User: The target is the Trk system potassium uptake protein TrkA from Eubacteriales, or a domain of it: MEMKSFLIIGMGSFGHHLCRSLAENECEIMVVDKDSEAVEDVLPLGVSGRVGDCTNIDVLRSFSIDLFDACFVCMGTNFKNSLQIASFLKELGAKKVYAKADEDIQAKFLKRNGADVVIYPEKNVAEQIAIAASSDNIFDCIPFVEDYYIAEIRPMERWLGRTVVDVNFRARYNLNIVAVKQGENVIPIPGPNYVFNEDEHIMVLGHINDIRRVAY

The starting minibinder has 69 residues: RSSSESEFTFAELKEILLTLADKTGLPEPTDEEVKEIKRKTAGRAKTREEGLRLIFKLALEFFEELAKQ

This is the structural model for those sequences.
Amino acid sequence: MEMKSFLIIGMGSFGHHLCRSLAENECEIMVVDKDSEAVEDVLPLGVSGRVGDCTNIDVLRSFSIDLFDACFVCMGTNFKNSLQIASFLKELGAKKVYAKADEDIQAKFLKRNGADVVIYPEKNVAEQIAIAASSDNIFDCIPFVEDYYIAEIRPMERWLGRTVVDVNFRARYNLNIVAVKQGENVIPIPGPNYVFNEDEHIMVLGHINDIRRVAY
Amino acid sequence: RSSSESEFTFAELKEILLTLADKTGLPEPTDEEVKEIKRKTAGRAKTREEGLRLIFKLALEFFEELAKQ
């Protein structure tokens, strides 16, 4: 097994935590930032550090970009620089480029300009916190219009082994099933013959009071 | 180039959006509006679950705008 190697450009909040998390695994990490203190803060983790401005392609040329297994562009709110760096990395033969975006349109432009994967860290963290906060029998709860919500719930025990139509689900609970999580797959809008299974969470749309009746 | 493994088809997306509209009593999206939402989700999710959550977010924004009319 060969040790994987990674380049992290930008040691703001996301880049710093990515570095620490990767360093817990057997991999080689190089970090680059214009701020020498940001670089120095992570050196005790056993990573390599360089102070530099990666919007200058000659700085990027000084690395062996094509030998990294992945390169991460973790610029804060500096979207223009993220585009330049992603494009330069691909021009220099990067195997895989991850780039941080803060908005949907930024993601589109990054994909067109060299990013293989776009990262939305604030969005991802917020969604994970919301799931954890609703952890009793509601595993996710998305507000919709007015008092209507979309919620991921564990099926009630009295539903198990019965079909949606046999339970008379919509009429009895005033909820619509919009998806089922089946292992790693997501089945939108299951048919009336779907059989409730204790290993499969369901996603329902309805008024918060109706959701509470089946999840609390 | 496209990350199509995590994407929903036009038919799947339309069925999702029609179900959401029907339950909430809001106007059904036109086929052009469904295509617009499909374009907005293209290449933005790594998994089908992330894709579905993005669809719900965009549908909310769409229906909130209609509710102001």
């Amino acid at each position: 097994m060969e040790m994987k190697s990674f380049l992290i450009i930008g040691m703001g909040s996301f880049g710093h935590h990515l570095c620490r998390s990767l360093a817990e695994n057997e991999c080689e990490i190089m970090v680059v930032d214009k701020d020498s203190e940001a670089v120095e803060d992570v050196l005790p983790l056993g990573v390599s550090g360089r102070v530099g401005d990666c919007t200058n392609i000659d700085v990027l040329r000084s690395f062996s970009i094509d030998l990294f297994d992945a390169c991460f562009v973790c610029m804060g709110t500096n979207f223009k620089n993220s585009l330049q760096i992603a494009s330069f990395l691909k021009e220099l033969g990067a195997k895989k480029v991850y780039a941080k975006a803060d908005e949907d349109i930024q993601a589109k432009f990054l994909k067109r300009n060299g990013a293989d994967v776009v990262i939305y860290p604030e969005k991802n963290v917020a969604e994970q916190i919301a799931i954890a906060a609703s952890s009793d029998n509601i595993f996710d709860c998305i507000p919709f219009v007015e008092d209507y919500y979309i919620a991921e719930i564990r099926p009630m025990e009295r539903w198990l082994g019965r079909t949606v139509v046999d339970v008379n689900f919509r009429a009895r609970y005033n909820l619509n099933i919009v998806a089922v999580k089946q292992g790693e797959n997501v089945i939108p809008i299951p048919g009336p013959n779907y059989v409730f299974n204790e290993d499969e969470h369901i996603m329902v749309l309805g008024h918060i009071n109706d959701i509470r009746r089946v999840a609390y | 180039r496209s990350s199509s493994e995590s994407e929903f088809t036009f038919a799947e997306l339309k069925e999702i959006l029609l179900t959401l509209a029907d339950k909430t009593g809001l106007p059904e999206p036109t086929d052009e509006e469904v295509k617009e939402i499909k374009r907005k989700t293209a290449g933005r999710a790594k998994t089908r679950e992330e894709g579905l959550r993005l669809i719900f977010k965009l549908a909310l924004e769409f229906f909130e705008e209609l509710a102001k009319q």

Where do they meet?

Model: Binder helices 1 and 3 cover target strands bearing Phe144, Val145, Ile150, Val178 and Leu205, with polar Asn176 and several charged residues nearby. Every structure, gain, loss and neutral result here is a computed estimate, not a measurement. All substitutions are in the binder, and three-letter names refer to the target unless marked otherwise.

User: What happens with glutamate 12 to asparagine, arginine 53 to lysine and phenylalanine 56 to asparagine?

Model: The glutamate touches Pro188, the arginine pairs with Asp140 and Glu152, and the phenylalanine rests on Ile150 and Val178. The mutant underperforms in silico and has no reliable pose. Losing the aromatic packing is one plausible cause.

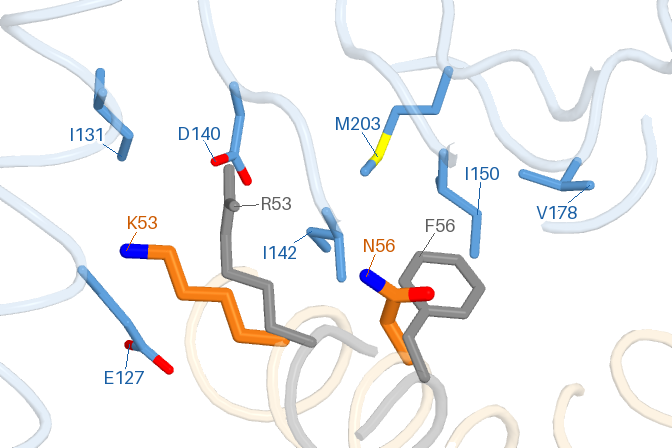
Phenylalanine 56 to asparagine and arginine 53 to lysine, overlaid on the parent pose near Asp140, Ile150 and Val178, with old side chains gray, new ones orange and target residues blue. These views use one predicted model apiece and draw its polar contacts as dashes; the text goes by what most predictions agree on, which may be fewer bonds.

User: And arginine 44 to serine with lysine 46 to glutamate?

Model: Neither loop residue steadily touches the target. Predicted binding is weaker, and the binder's placement becomes uncertain. The contacts do not explain why.

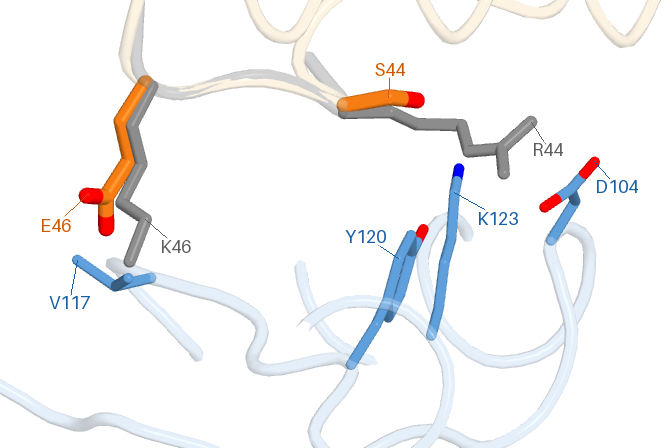
Arginine 44 to serine and lysine 46 to glutamate, overlaid on the parent pose with Asp104, Tyr120 and Lys123.

User: What about lysine 23 to tyrosine, arginine 44 to methionine and lysine 57 to methionine?

Model: Only lysine 23, on helix 1, has steady contacts, lying along Tyr148, Asn176 and Leu205 and hydrogen bonding to Asn174. This mutant underperforms in silico, without a dependable pose. A rigid ring may fit that partly polar spot poorly.

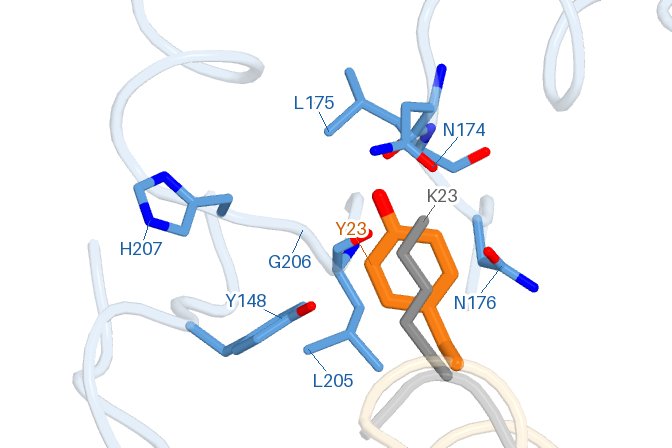
Lysine 23 to tyrosine, overlaid on the parent pose near Tyr148, Asn174 and Asn176.

User: And lysine 23 to asparagine alone?

Model: With those same contacts at stake, the mutant is predicted to bind more weakly. No clear pose emerges, but asparagine may be too short to reach Asn174.

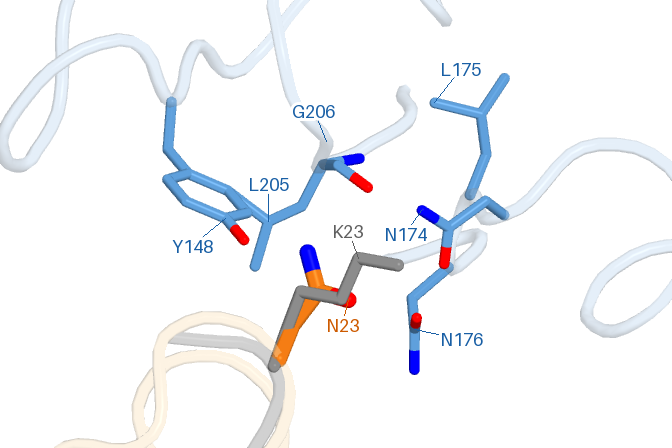
Lysine 23 to asparagine, overlaid on the parent pose near Asn174 and Leu205.

User: How about lysine 23 to glutamine with leucine 60 to lysine?

Model: The lysine bonds to Asn174, while the leucine, on helix 3, touches Phe144. The mutant outperforms by a wide margin in silico and becomes the parent sequence, the base for further substitutions. Glutamine keeps the packing and hydrogen bonds to Arg170, Asn176 and the Asn174 backbone. Lysine 60 still lies against Phe144 and also bonds to its backbone. Either position's new bonds could explain the gain.

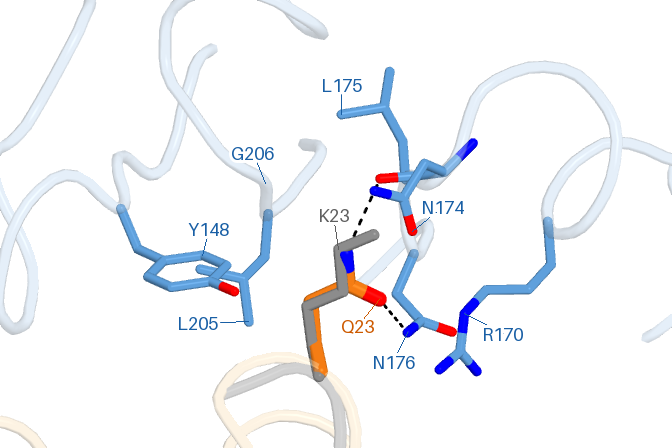
Lysine 23 to glutamine near Arg170, Asn174 and Asn176, with the old binder overlaid on the new pose.

User: What does threonine 24 to isoleucine do?

Model: This helix 1 threonine sits against Phe144, Val145 and Tyr148. The mutant is predicted to bind more tightly and is carried forward. Isoleucine keeps those partners and probably suits their nonpolar surface better than a hydroxyl does, although binder Leu26 loses touch with Val145.

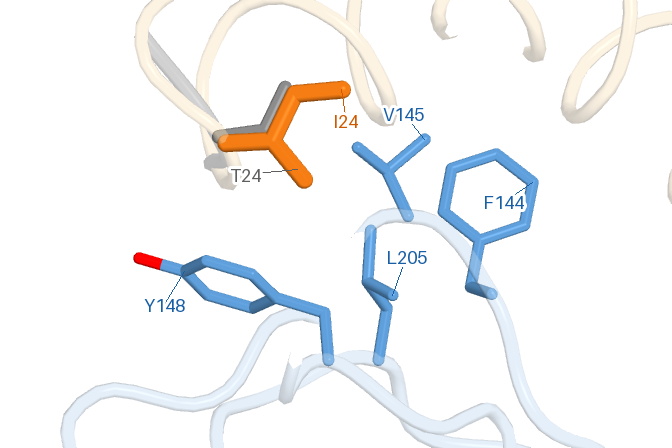
Threonine 24 to isoleucine beside Phe144, Val145 and Tyr148.

User: And leucine 20 to lysine?

Model: The leucine reaches from helix 1 to Phe144 and Leu205. Predicted binding is far weaker, with no trustworthy pose. Burying a charge between hydrophobic residues is the likely cost.

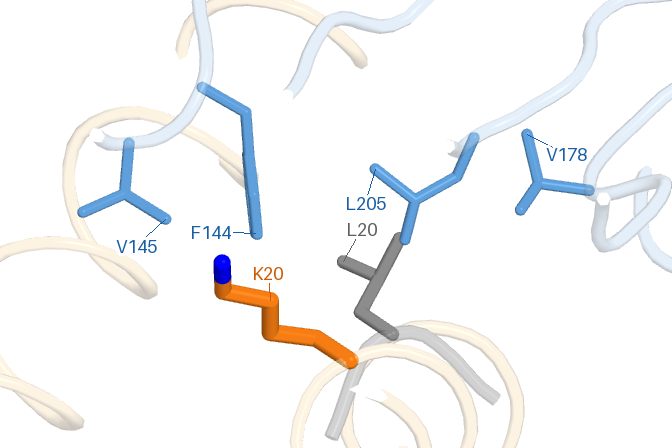
Leucine 20 to lysine near Phe144 and Leu205.

User: What about leucine 20 to tryptophan with arginine 53 to asparagine?

Model: These replace that same leucine and the helix 3 arginine paired with Asp140 and Glu152. The mutant underperforms heavily in silico. Tryptophan adds contact with Val178, but asparagine has no steady partner, and binder Glu15 and Thr19 leave Ile189. Crowding, lost salt bridges or both may be responsible.

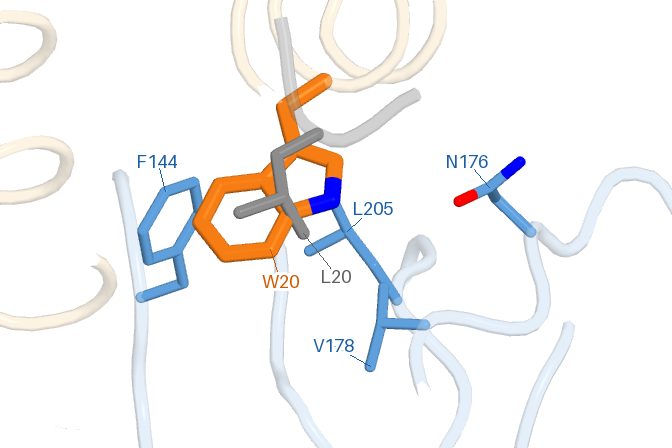
Leucine 20 to tryptophan near Phe144, Val178 and Leu205.

User: And phenylalanine 8 to valine, threonine 19 to aspartate and glutamine 23 to tryptophan?

Model: The phenylalanine touches Pro188, the threonine meets Asn176 and Ile189, and the glutamine bonds to Arg170, Asn174 and Asn176. Much weaker binding is predicted. Valine loses Pro188, aspartate bonds to Asn176, and tryptophan packs broadly without glutamine's hydrogen bonds. Binder Leu20 and Ile24 also lose packing, suggesting a disturbed helix 1 fit.

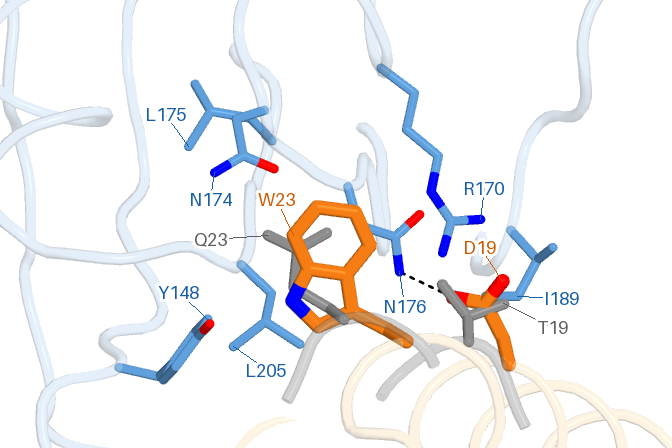
Glutamine 23 to tryptophan and threonine 19 to aspartate near Arg170, Asn176 and Ile189.

User: How do leucine 20 to methionine, aspartate 22 to glutamate and isoleucine 37 to methionine fare?

Model: The leucine contacts Phe144 and Leu205, the aspartate pairs with Arg170, and the helix 2 isoleucine has no steady target partner. The mutant outperforms in silico and becomes the parent sequence. Methionine 20 keeps the packing, glutamate keeps the salt bridge and adds a bond to Asn176, and position 37 stays off the interface. Binder Gln23 trades its Arg170 bond for the Asn176 backbone. Glutamate's reach or methionine's flexibility may help, but neither is isolated.

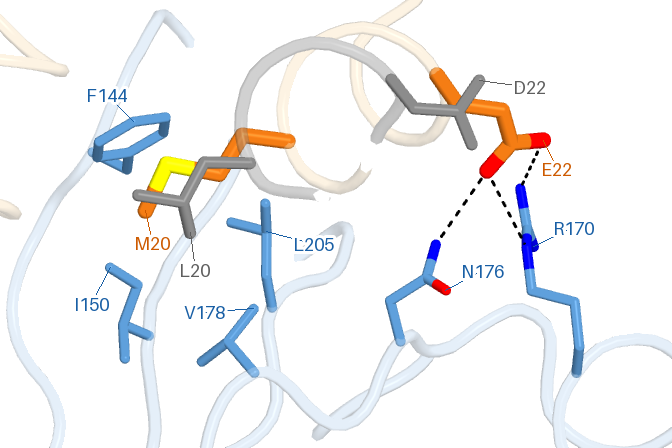
Leucine 20 to methionine and aspartate 22 to glutamate near Phe144, Arg170, Asn176 and Leu205.

User: What about threonine 19 to leucine, lysine 60 to methionine and phenylalanine 63 to isoleucine?

Model: The threonine meets Asn176 and Ile189, and the others lie against Phe144. The mutant is predicted to bind far more weakly. All three keep their packing partners, but methionine cannot bond to the Phe144 backbone, and binder Gln23 loses its Asn176 backbone bond. Those losses plausibly contribute.

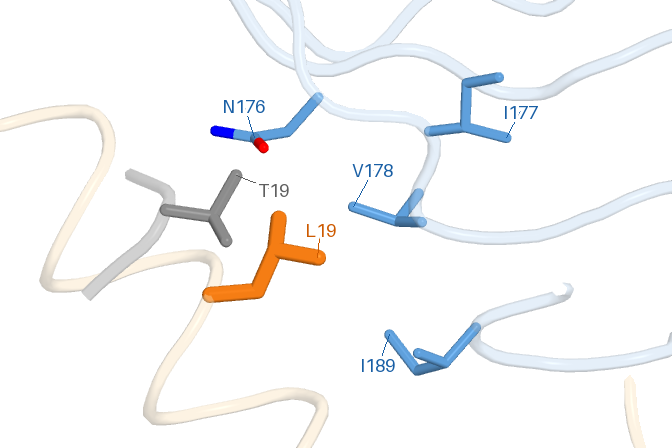
Threonine 19 to leucine beside Asn176 and Ile189.

User: And glutamate 12 to isoleucine?

Model: This helix 1 glutamate leans on Pro188. Predicted binding is about the same, so the parent sequence stays. Isoleucine also touches the proline, suggesting the contact needs no charge.

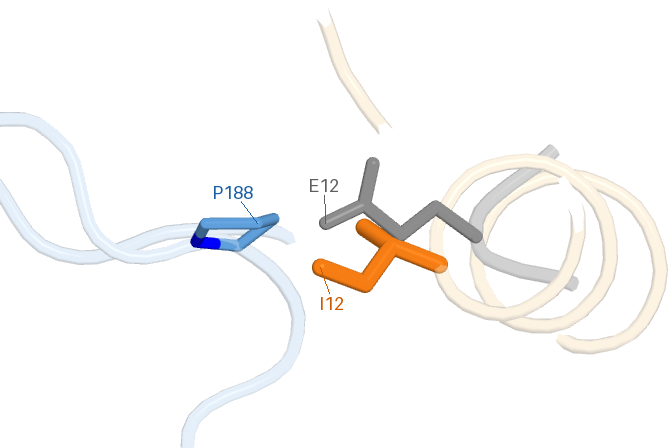
Glutamate 12 to isoleucine beside Pro188.

User: What does arginine 1 to asparagine do?

Model: The terminal arginine has no lasting target contact. The mutant is level with the parent sequence in silico and is not kept. Asparagine finds no partner either, which probably explains it.

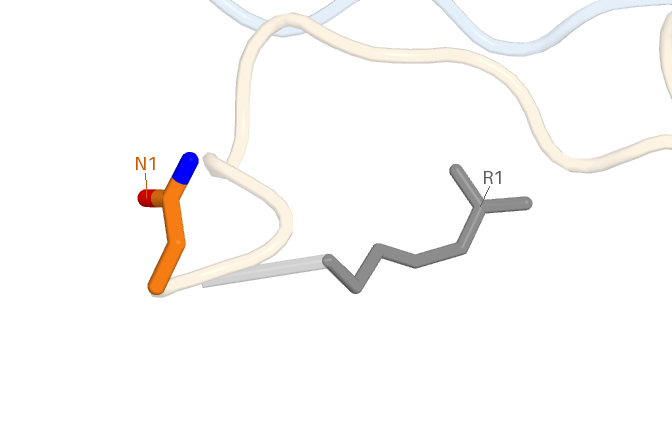
Arginine 1 to asparagine, with the old binder overlaid on the new pose and no target residue near enough to draw.

User: How about methionine 20 to leucine, lysine 35 to glutamate and lysine 60 to leucine?

Model: The methionine touches Phe144 and Leu205, lysine 60 bonds to the Phe144 backbone, and lysine 35, on helix 2, has no steady partner. In silico, the mutant underperforms sharply and cannot be placed reliably. Leucine 60 cannot supply that bond, a possible cause, though the other substitutions may matter too.

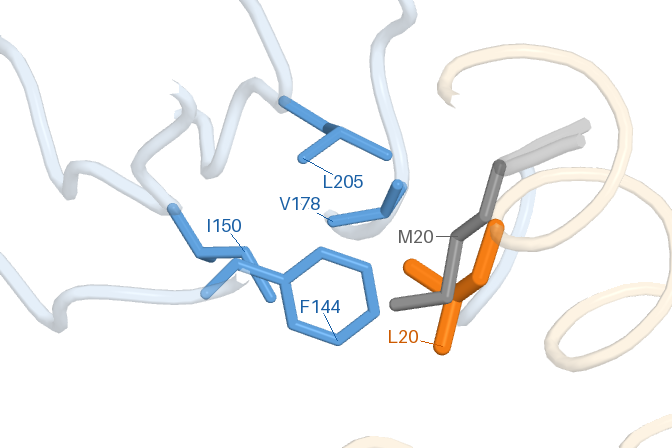
Methionine 20 to leucine near Phe144 and Leu205.

User: And glutamate 49 to leucine?

Model: This helix 3 glutamate pairs with Lys181 but sits near the like-charged Glu152. Predicted binding hardly changes, and the parent sequence stands. Leucine packs against Lys181 and Val186, while binder Arg53 loses Asp140. Added packing and relieved repulsion may offset the lost salt bridges.

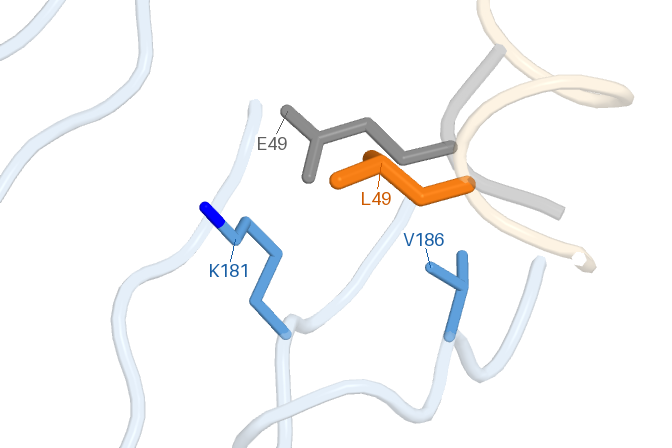
Glutamate 49 to leucine beside Lys181 and Val186.

User: What about glutamate 15 to arginine, lysine 60 to glutamate and glutamate 64 to tyrosine?

Model: Glutamate 15 touches Ile189, the lysine bonds to Phe144, and glutamate 64 only grazes Phe144 and Val145. Predicted binding is much weaker. The binder docks differently, with arginine near the like-charged Lys96, glutamate 60 paired with Arg170 and tyrosine against Ile189 and Pro192. Losing the Phe144 backbone bond may help unseat the original pose.

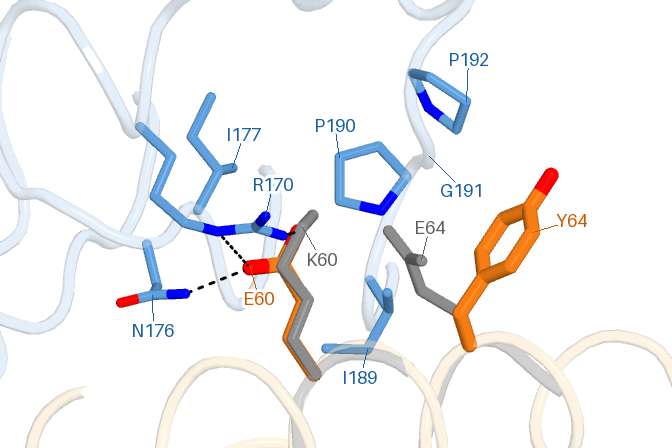
Lysine 60 to glutamate and glutamate 64 to tyrosine near Arg170, Ile189 and Pro192, with the old binder overlaid on the new pose.

User: And glutamine 23 to isoleucine?

Model: The glutamine packs against Tyr148 and Leu205 and bonds to Asn174 and Asn176. The mutant underperforms in silico. Isoleucine occupies roughly the same spot without those hydrogen bonds, suggesting that packing alone falls short here.

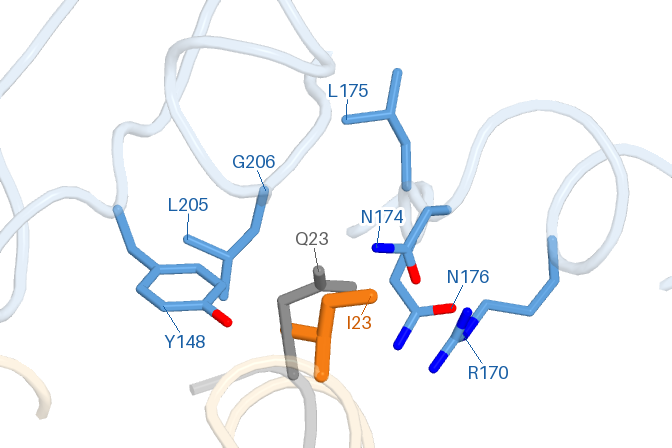
Glutamine 23 to isoleucine near Asn174, Asn176 and Leu205.

User: What happens with methionine 20 to valine and phenylalanine 56 to leucine?

Model: The methionine meets Phe144 and Leu205, and the phenylalanine spans Ile150, Val178 and Met203. The mutant is predicted to bind more weakly. Valine keeps its partners, but leucine reaches only Ile150, so the smaller side chains probably underfill the interface.

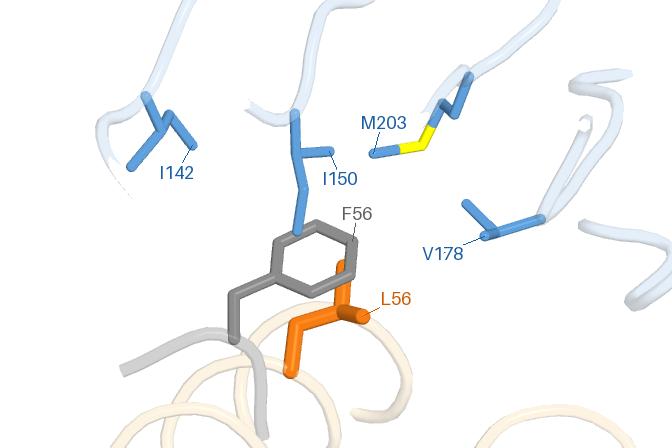
Phenylalanine 56 to leucine near Ile150, Val178 and Met203.

User: Which design ranks highest overall?

Model: The one with binder Met20, Glu22, Gln23, Ile24, Met37 and Lys60. It has a confidently modelled interface and is predicted to bind far more tightly than the start: RSSSESEFTFAELKEILLTMAEQIGLPEPTDEEVKEMKRKTAGRAKTREEGLRLIFKLAKEFFEELAKQ

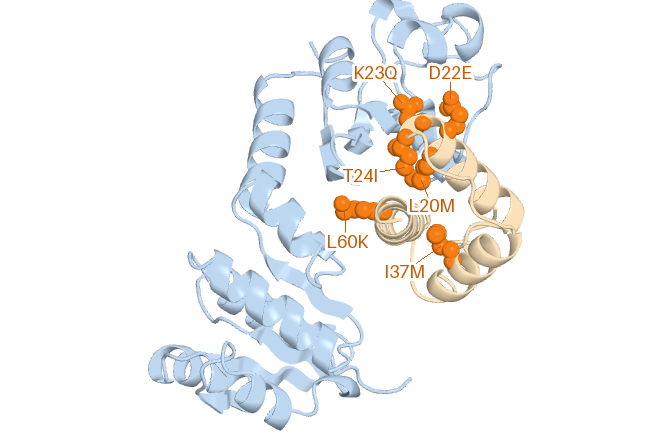
The whole final complex, with the target pale blue, the binder pale orange and side chains that differ from the start as orange spheres.

User: What does this target want from a binder?

Model: The predictions favor well-fitted hydrophobic side chains over the Phe144, Leu205 and Ile150 surface: methionine or leucine at binder position 20, isoleucine at 24 and probably phenylalanine at 56. Around these, they favor polar side chains long enough to hydrogen bond: glutamine 23 for Asn174 and Asn176, glutamate 22 for Arg170 and Asn176, and lysine 60 for the Phe144 backbone. The evidence for positions 22, 56 and 60 comes only from combined substitutions.

Binder positions 1, 12 and 49 appear tolerant. The predictions disfavor lysine at 20 and short or hydrophobic residues at 23 and, less certainly, bulky rings at either position, a smaller residue at 56 or the loss of lysine 60.